# Substitutions in a minibinder against a Flavobacteriaceae winged helix protein

The target is the conserved virulence factor B-like winged helix domain-containing protein from Flavobacteriaceae.

Target sequence: MVASSRLSKFLNNESVNFRVNEEVSLLVYRRSELGWDVVVNNMHRGLIFNSDVFQKIQVGDALQGFVKQIRPDKKLDIVLQPMGLKALEPAADQIFQALQEQGGFLKLNDSSSPEEIRSLLSMSKKTFKKAVGTLYKDKKITLEEDGIYMVTKTP

Starting binder sequence: QESVEELIEQLEFMLEIMMPVMREMMKRIEKSGGNNKELKKKFKKRARKFLKVLFKMLEKIEEAAQQ

A model of the two together, with the target as the first chain:
Amino acid sequence: MVASSRLSKFLNNESVNFRVNEEVSLLVYRRSELGWDVVVNNMHRGLIFNSDVFQKIQVGDALQGFVKQIRPDKKLDIVLQPMGLKALEPAADQIFQALQEQGGFLKLNDSSSPEEIRSLLSMSKKTFKKAVGTLYKDKKITLEEDGIYMVTKTP
Amino acid sequence: QESVEELIEQLEFMLEIMMPVMREMMKRIEKSGGNNKELKKKFKKRARKFLKVLFKMLEKIEEAAQQ
Repeated sequence: MVASSRLSKFLNNESVNFRVNEEVSLLVYRRSELGWDVVVNNMHRGLIFNSDVFQKIQVGDALQGFVKQIRPDKKLDIVLQPMGLKALEPAADQIFQALQEQGGFLKLNDSSSPEEIRSLLSMSKKTFKKAVGTLYKDKKITLEEDGIYMVTKTP
Repeated sequence: QESVEELIEQLEFMLEIMMPVMREMMKRIEKSGGNNKELKKKFKKRARKFLKVLFKMLEKIEEAAQQ
């Protein structure tokens, strides 16, 4: 009988060293009592625990996630949001995606009401302000009196 | 160089993934009475991807078995 750790070693000839908080591609293929079984980067076994799920997911979903830890048997524990400073990136990504869908402009600023922000972006004003700061620091948006604009460098 | 045994184990893992994904997608299409065009598009796209991977794995197994 081949133990799962031995099988993972032999199946991962092209394996790369994963890092904690590394962004990875996921395919959800099975629901279990502990959480969701996923394939990571089309090759590696992963698990998202129930306690780490804060969004609706289904078998068949293709998602992005982040490495929480690498088990001794090379199975990966996965989260859908990054830890620490990167935890603001999901909110920043929501704002950036909304900018893309609205043609590069959102009529929102520091004076926007919490209700307006929640209605458009499904986030608190506190989270919005932090995410906008992150996007601005990363030079992905500009802040004007009439709202926020997506930075584009290509035609 | 991967052995035939290693390639067969990779194929088994791919099937372990493919079967529940395809089964769940078919159940959703049946539940919609076949009226959900978006689900049908997703099913065909996923099936095409799985088939491409399967054919590639089979070619590798055949090549390895001849060496």

All structures and effects on binding described here are computational estimates, and none has been tested by experiment.

## 1. E9M and V21H

The first mutant makes two substitutions in binder helix 1, E9M and V21H. Neither Glu9 nor Val21 has assignable contacts, because the starting design cannot be placed reliably on the target. The pair is predicted to be damaging. The mutant's placement is also uncertain, so contacts offer no explanation, and the starting design remains the running best.

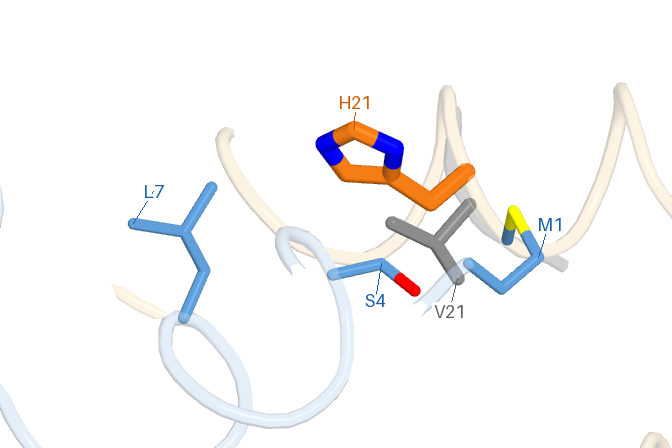
V21H near target Met1, Ser4 and Leu7, with the old binder superposed on the new pose (old side chain gray, new orange, target residues blue). Throughout, dashed lines are the polar contacts of just the one model drawn; the text counts only contacts that most of the models share.

## 2. E9L, E24V, R28Q and R46V

E9L, E24V and R28Q in helix 1 and R46V in helix 2 remove four charged side chains whose partners are undefined. Together they are predicted to destabilize the complex. No dependable binding mode emerges, and the loss cannot be traced to any one position.

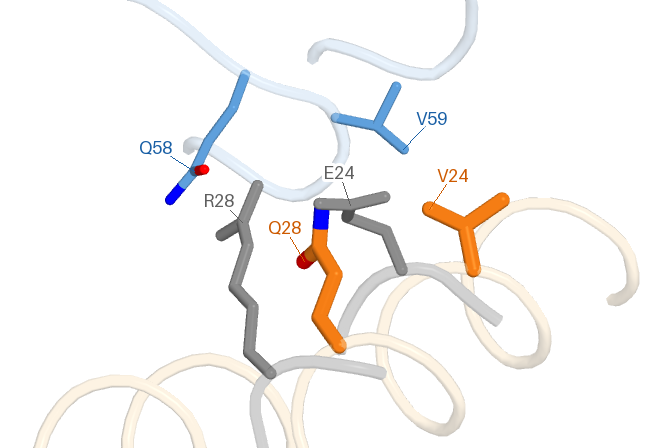
R28Q and E24V with target Gln58 and Val59.

## 3. Q1S, F13W, M19R and K60Q

This mutant combines Q1S at the N terminus, F13W and M19R in helix 1, and K60Q in helix 2, again replacing residues with unknown contacts. The combination is predicted to be advantageous and becomes the running best.

The binder now adopts a well-defined pose. Its Trp13 hydrogen-bonds to target Tyr29 and lies against target Val39, Met43, His44 and Arg45, while binder Ser1, Arg19 and Gln60 make no persistent contact. An indole offers both a broad face and a hydrogen-bond donor, which plausibly suits this site, but the gain belongs to all four substitutions as a set.

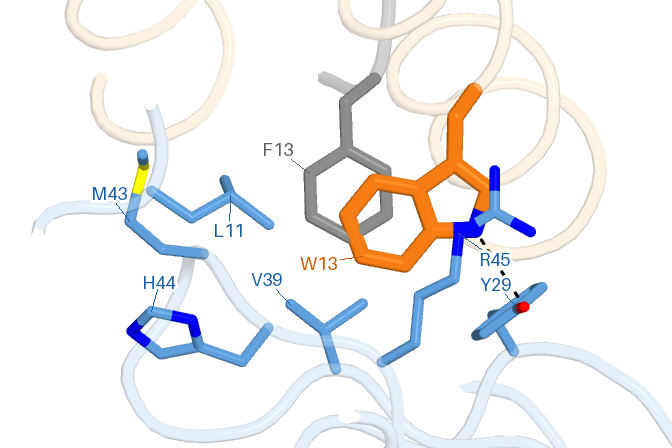
F13W among target Leu11, Tyr29, Val39, Met43, His44 and Arg45.

## 4. E16W, P20W, E63W and Q67F

E16W, P20W, E63W and Q67F introduce large aromatic rings. In the running best, Glu16 forms a salt bridge with target Arg30, Pro20 grazes target Tyr29 and Val59, Glu63 grazes target Met1, and Gln67 has no lasting partner. The mutant is predicted to be severely damaging. Its pose becomes uncertain, possibly because the ion pair is lost or the rings crowd the interface.

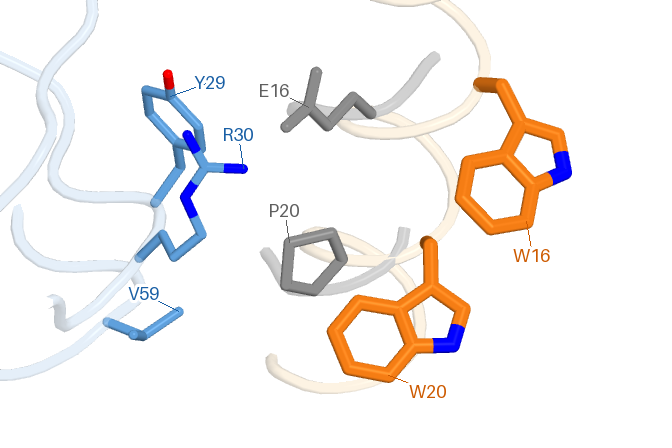
E16W and P20W, superposed on the earlier pose, with target Tyr29, Arg30 and Val59.

## 5. E2S, E6D, E16A and F50L

E2S and E6D alter binder Glu2, which has no stable contact, and Glu6, which brushes target Leu7. E16A removes the partner of target Arg30, and F50L replaces a helix 2 ring resting on target Leu27. Strong destabilization of the complex is predicted. The binder can no longer be placed reliably. Positions 16 and 50 are the likelier causes, given their firmer contacts, but neither is isolated.

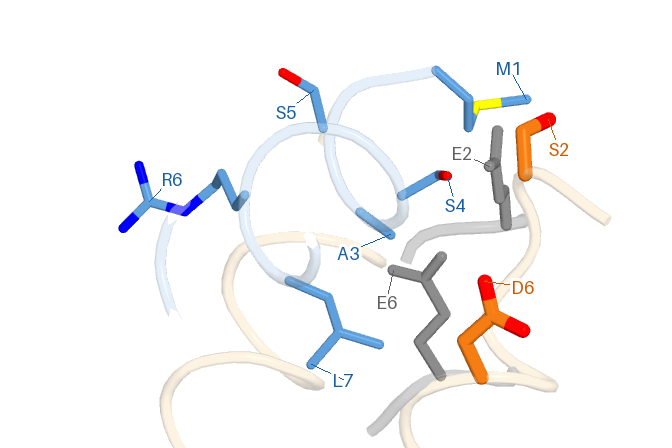
E6D and E2S with target Met1 and Ala3 through Leu7.

## 6. W13F

W13F restores the original phenylalanine, replacing the indole that hydrogen-bonds to target Tyr29 and covers target Val39, Met43, His44 and Arg45. The reversion is predicted to be tolerated, with essentially no change, and the running best keeps Trp13.

In a shifted pose, Phe13 contacts target Tyr29 and Arg45, and binder Glu16 gains a salt bridge to that arginine, which may compensate. Either ring apparently serves here, so F13W alone does not account for the gain in mutant 3.

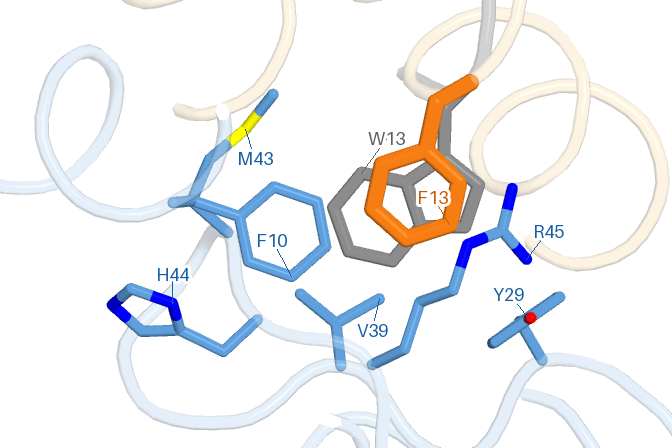
W13F among target Phe10, Tyr29, Val39, Met43, His44 and Arg45.

## 7. E2Q and I17Q

E2Q neutralizes a binder residue outside the interface, while I17Q puts an amide where Ile17 sits against target Tyr29 and Val39. The pair is predicted to destabilize the complex greatly. No reliable pose remains, and the likely reason is the cost of burying a polar group on this hydrophobic patch.

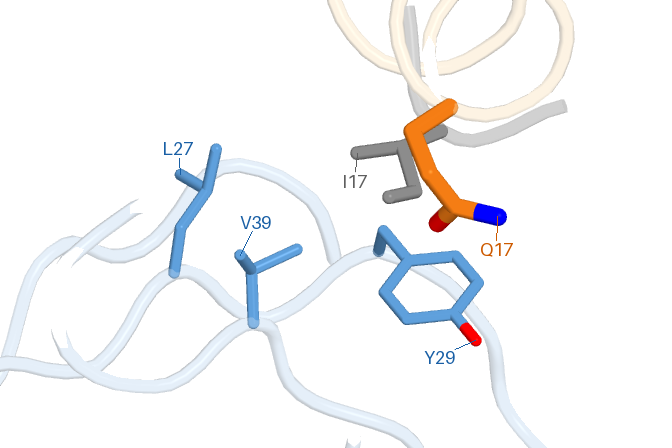
I17Q, superposed on the earlier pose, with target Leu27, Tyr29 and Val39.

## 8. V21S and E24L

Farther along helix 1, V21S replaces a valine touching target Leu27 and Tyr29, and E24L replaces a glutamate lying against target Val59. These substitutions are predicted to be highly damaging, and the binding mode becomes undefined. Serine probably covers the nonpolar strand surface poorly, although a contribution from Leu24 cannot be excluded.

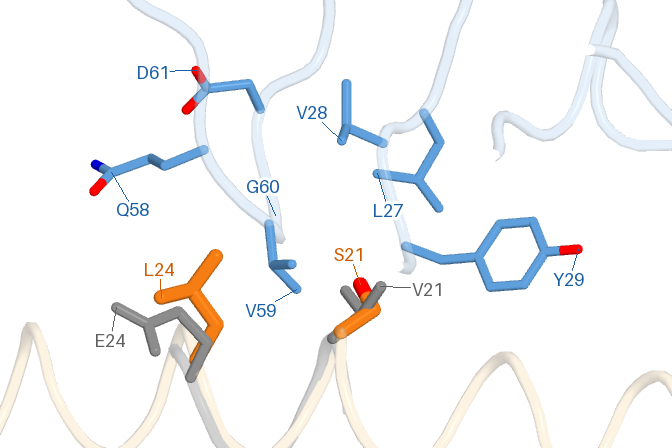
V21S and E24L, superposed on the earlier pose, with target Leu27 through Tyr29 and Gln58 through Asp61.

## 9. E2D, E16D, R28N and Q60M

E2D and Q60M alter binder residues without steady partners, and E16D shortens the acid paired with target Arg30. R28N replaces an arginine that lies along target Gln58, hydrogen-bonds to the Val59 backbone and pairs with Asp61. The mutant is predicted to destabilize the complex.

Asp16 loses steady contact and Asn28 only grazes target Gln58, suggesting that both are too short to sustain the polar links. New contacts from Met60 to target Leu7 and Phe10 do not make up the difference.

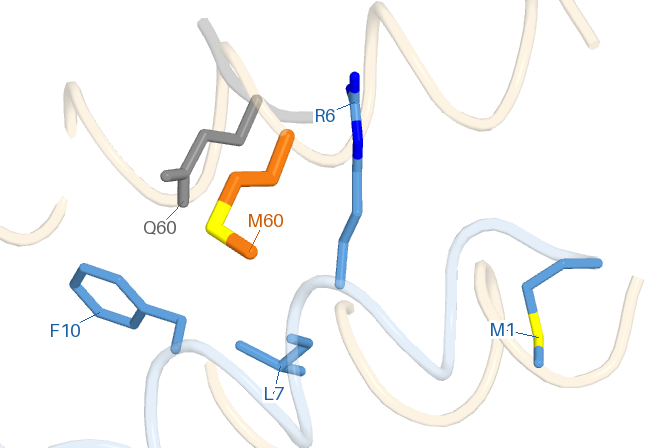
Q60M with target Met1, Arg6, Leu7 and Phe10.

## 10. E16L and R46Y

E16L removes the carboxylate facing target Arg30, and R46Y exchanges an arginine lying on target Leu27 for a rigid phenol. The predicted effect is severely damaging. The pose is no longer dependable, which could reflect the missing salt bridge, a poor fit of the ring, or both.

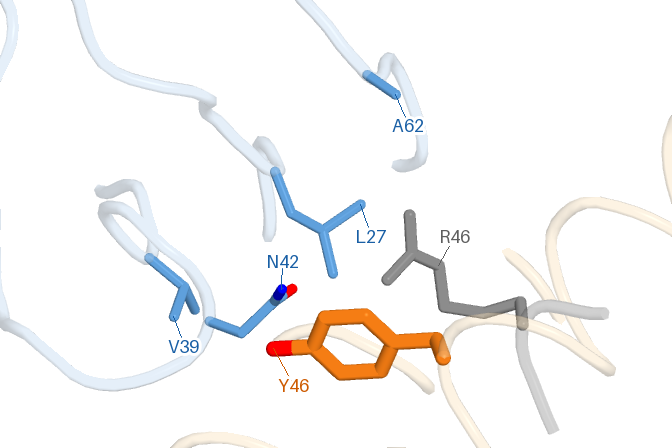
R46Y, superposed on the earlier pose, with target Leu27, Val39, Asn42 and Ala62.

## 11. F50V

The single substitution F50V changes the helix 2 residue that rests on target Leu27. It is predicted to destabilize the complex sharply, and leaves the binder without a defined placement. Valine is shorter than phenylalanine and less favorable in a helix, so it may weaken both this contact and the binder's own packing.

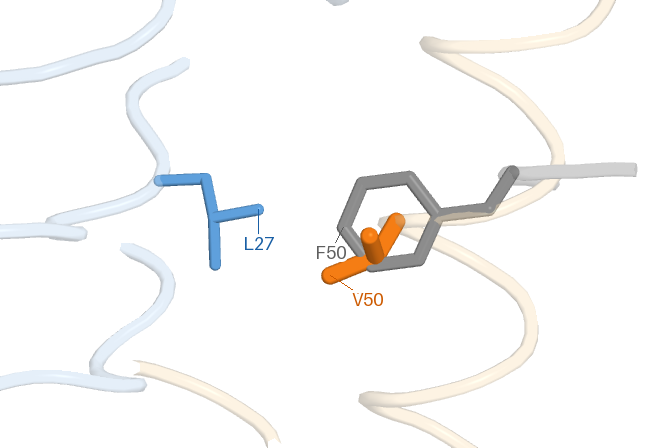
F50V beside target Leu27.

## 12. I17V

I17V trims one carbon from binder Ile17, which contacts target Tyr29 and Val39. This substitution is predicted to be highly advantageous and is carried into the running best.

Val17 keeps both partners, but the pose adjusts. Binder Gln10 gains a hydrogen bond to the backbone of target Met43, binder Met57 meets that same residue, and Trp13 adds packing against target Tyr29. The smaller hydrophobic side chain probably lets the helix seat better, so that the benefit arises through other residues.

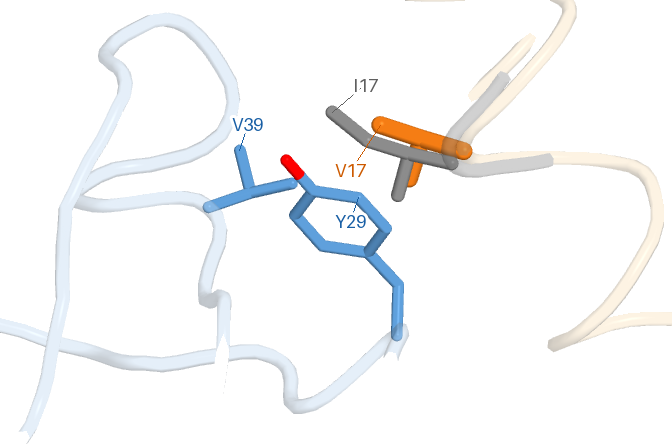
I17V with target Tyr29 and Val39, the old binder superposed on the new pose.

## 13. V17T and K49F

V17T swaps a methyl for a hydroxyl on the valine facing target Tyr29 and Val39. K49F replaces a helix 2 lysine in marginal contact with target Asn42. A large loss of complex stability is predicted.

Thr17 retains both neighbors and Phe49 settles against target Asn42, so the contacts alone do not explain the result. A buried hydroxyl is a plausible cause, in line with I17Q, though both polar substitutions come with a second change.

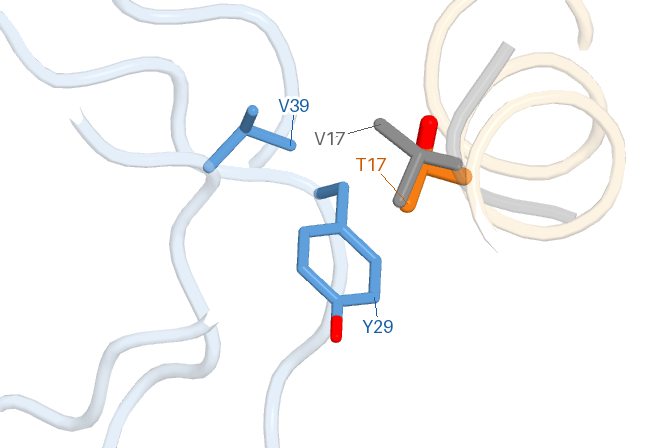
V17T with target Tyr29 and Val39.

## 14. E9W and W13Q

E9W and W13Q move the tryptophan one turn along helix 1. Beforehand, Glu9 only brushes target Arg45, whereas Trp13 engages target Tyr29, Val39 and Met43 through Arg45. The exchange is predicted to be strongly damaging.

The binder shifts: Gln13 meets target Leu11, Met14 and Val17 meet target Phe10, and Trp9 skims both. Binder Gln10 moves to target Lys9, and both it and Met57 lose their links to target Met43. Since phenylalanine is tolerated at position 13, an aromatic ring there probably holds the helix in register.

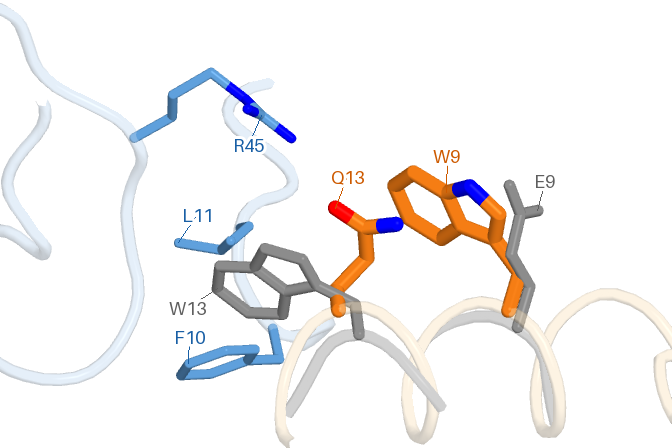
W13Q and E9W with target Phe10, Leu11 and Arg45, the old binder superposed on the new pose.

## 15. F50Y

F50Y adds a hydroxyl to the binder ring lying against target Leu27. The complex is predicted to be greatly destabilized. Tyr50 still reaches that leucine, but binder Met57 loses contact with target Met43. This modest change hardly explains so large an effect, and the hydroxyl may carry a steric or desolvation penalty.

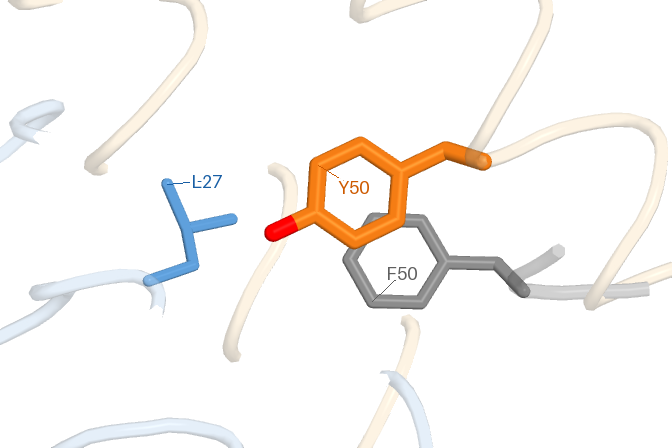
F50Y beside target Leu27.

## 16. P20L and R46N

P20L replaces a helix 1 proline that lightly touches target Tyr29 and Val59, and R46N shortens the helix 2 residue lying on target Leu27. The pair is predicted to stabilize the complex, and both enter the running best.

Leu20 now rests on target Tyr29, and Asn46 hydrogen-bonds to the backbone of target Gly60. As the pose shifts, binder Val21, Met25 and Arg28 gain packing against target Val59, Gly60 and Gln58, respectively. In exchange, Val21 leaves target Leu27, Met57 leaves target Met43, and Arg28 gives up its salt bridge to target Asp61. Removing proline may regularize the helix while the short amide suits the target loop, but their contributions are not separated.

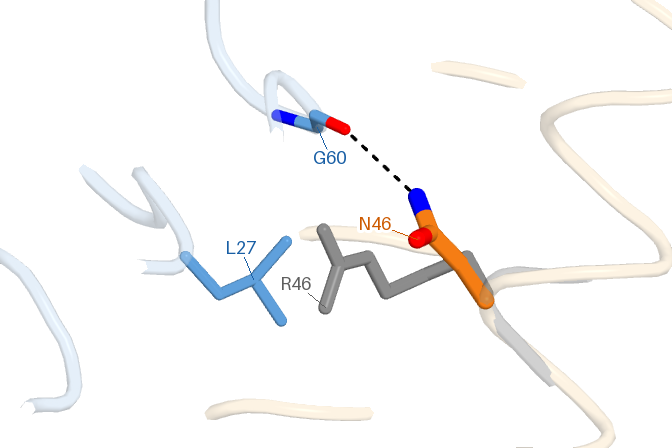
R46N with target Leu27 and Gly60, the old binder superposed on the new pose.

## 17. L20F and F50M

L20F enlarges the binder residue on target Tyr29, while F50M puts a flexible chain in place of the ring on target Leu27. The mutant is predicted to be very damaging.

In the altered pose, Phe20 contacts target Tyr29 and Arg30, Met50 still touches target Leu27, and binder Glu16 forms a salt bridge to target Arg30 that the running best lacks. These contacts do not account for the loss, although the other position 50 mutants cast suspicion on F50M.

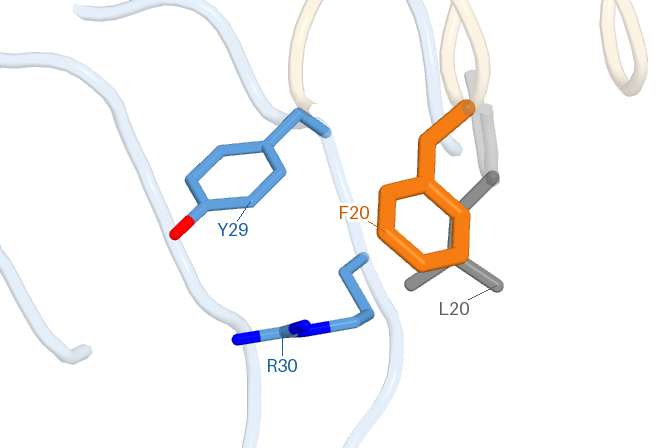
L20F with target Tyr29 and Arg30.

## 18. K49Q and F50N

K49Q and F50N place adjacent amides in helix 2, where Lys49 grazes target Asn42 and Phe50 covers target Leu27. They are predicted to destabilize the complex severely.

Neither amide keeps a steady contact. The binder shifts, separating its Val21 and Met25 from target Val59 and Gly60 and breaking the salt bridge from its Lys42 to target Asp61. Loss of the hydrophobic support at position 50 probably loosens this whole region.

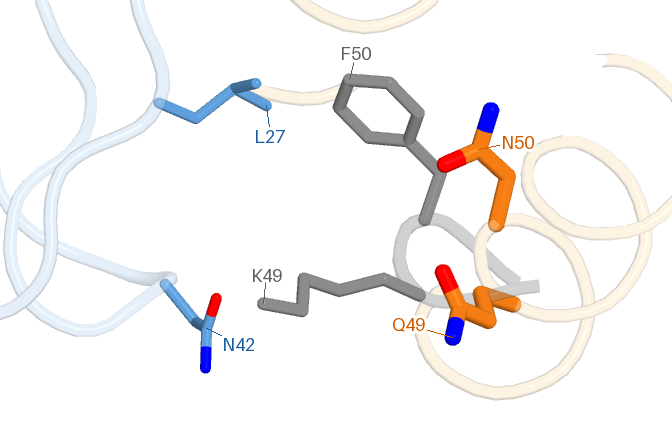
F50N and K49Q with target Leu27 and Asn42.

## 19. Q10L and E63D

Q10L removes the binder amide that hydrogen-bonds to the backbone of target Met43, and E63D shortens an acid with no stable partner. The combination is predicted to be damaging. Leu10 contacts target Phe10 instead, and binder Val21 loses target Val59. The new nonpolar contact seems a poor replacement for a directional hydrogen bond, though Q10L is not examined alone.

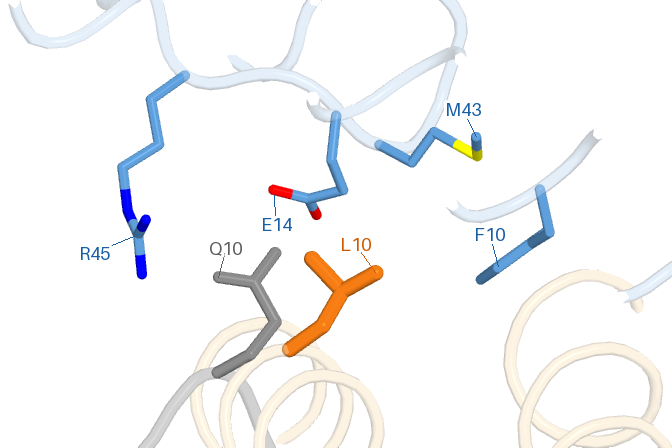
Q10L with target Phe10, Glu14, Met43 and Arg45.

## Final design and target preferences

Mutant 16 is the best design overall, carrying Q1S, F13W, I17V, M19R, P20L, R46N and K60Q. Its interface is modeled with confidence, and its complex is predicted to be far more stable than that of the starting design.

Final binder sequence: SESVEELIEQLEWMLEVMRLVMREMMKRIEKSGGNNKELKKKFKKNARKFLKVLFKMLEQIEEAAQQ

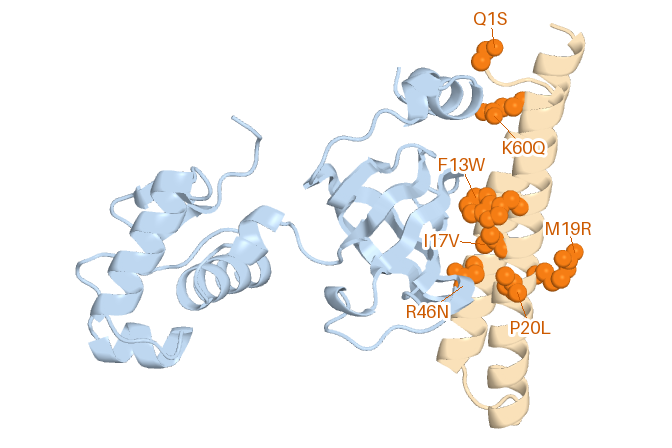
The final complex, with the target pale blue, the binder pale orange and side chains that differ from the start as orange spheres.

The predictions favor a closely fitted hydrophobic center over target Leu27, Tyr29 and Val39. On the binder, this means an aromatic ring at position 13, valine in preference to isoleucine at 17, and phenylalanine at 50, each supported by single substitutions. Combined mutants also point to aliphatic residues at 20 and 21.

Around this center, the favored design makes polar links: Gln10 to the target Met43 backbone, Arg28 to target Gln58 and the Val59 backbone, Asn46 to the target Gly60 backbone, and Lys42 to target Asp61. Binder Glu24, Met25 and Val53 add packing against target Val59, Gly60 and Asn42, respectively.

The predictions argue against polar side chains at binder positions 17 and 21, loss of the ring at 13, and every replacement tried for Phe50. Glu16 is also safer retained, since all mutants that change it fare worse, although none isolates it and its salt bridge is absent from the final model. Added hydrophobic contacts with target Leu7, Phe10 or Leu11 do not rescue the mutants that give up links at the main site.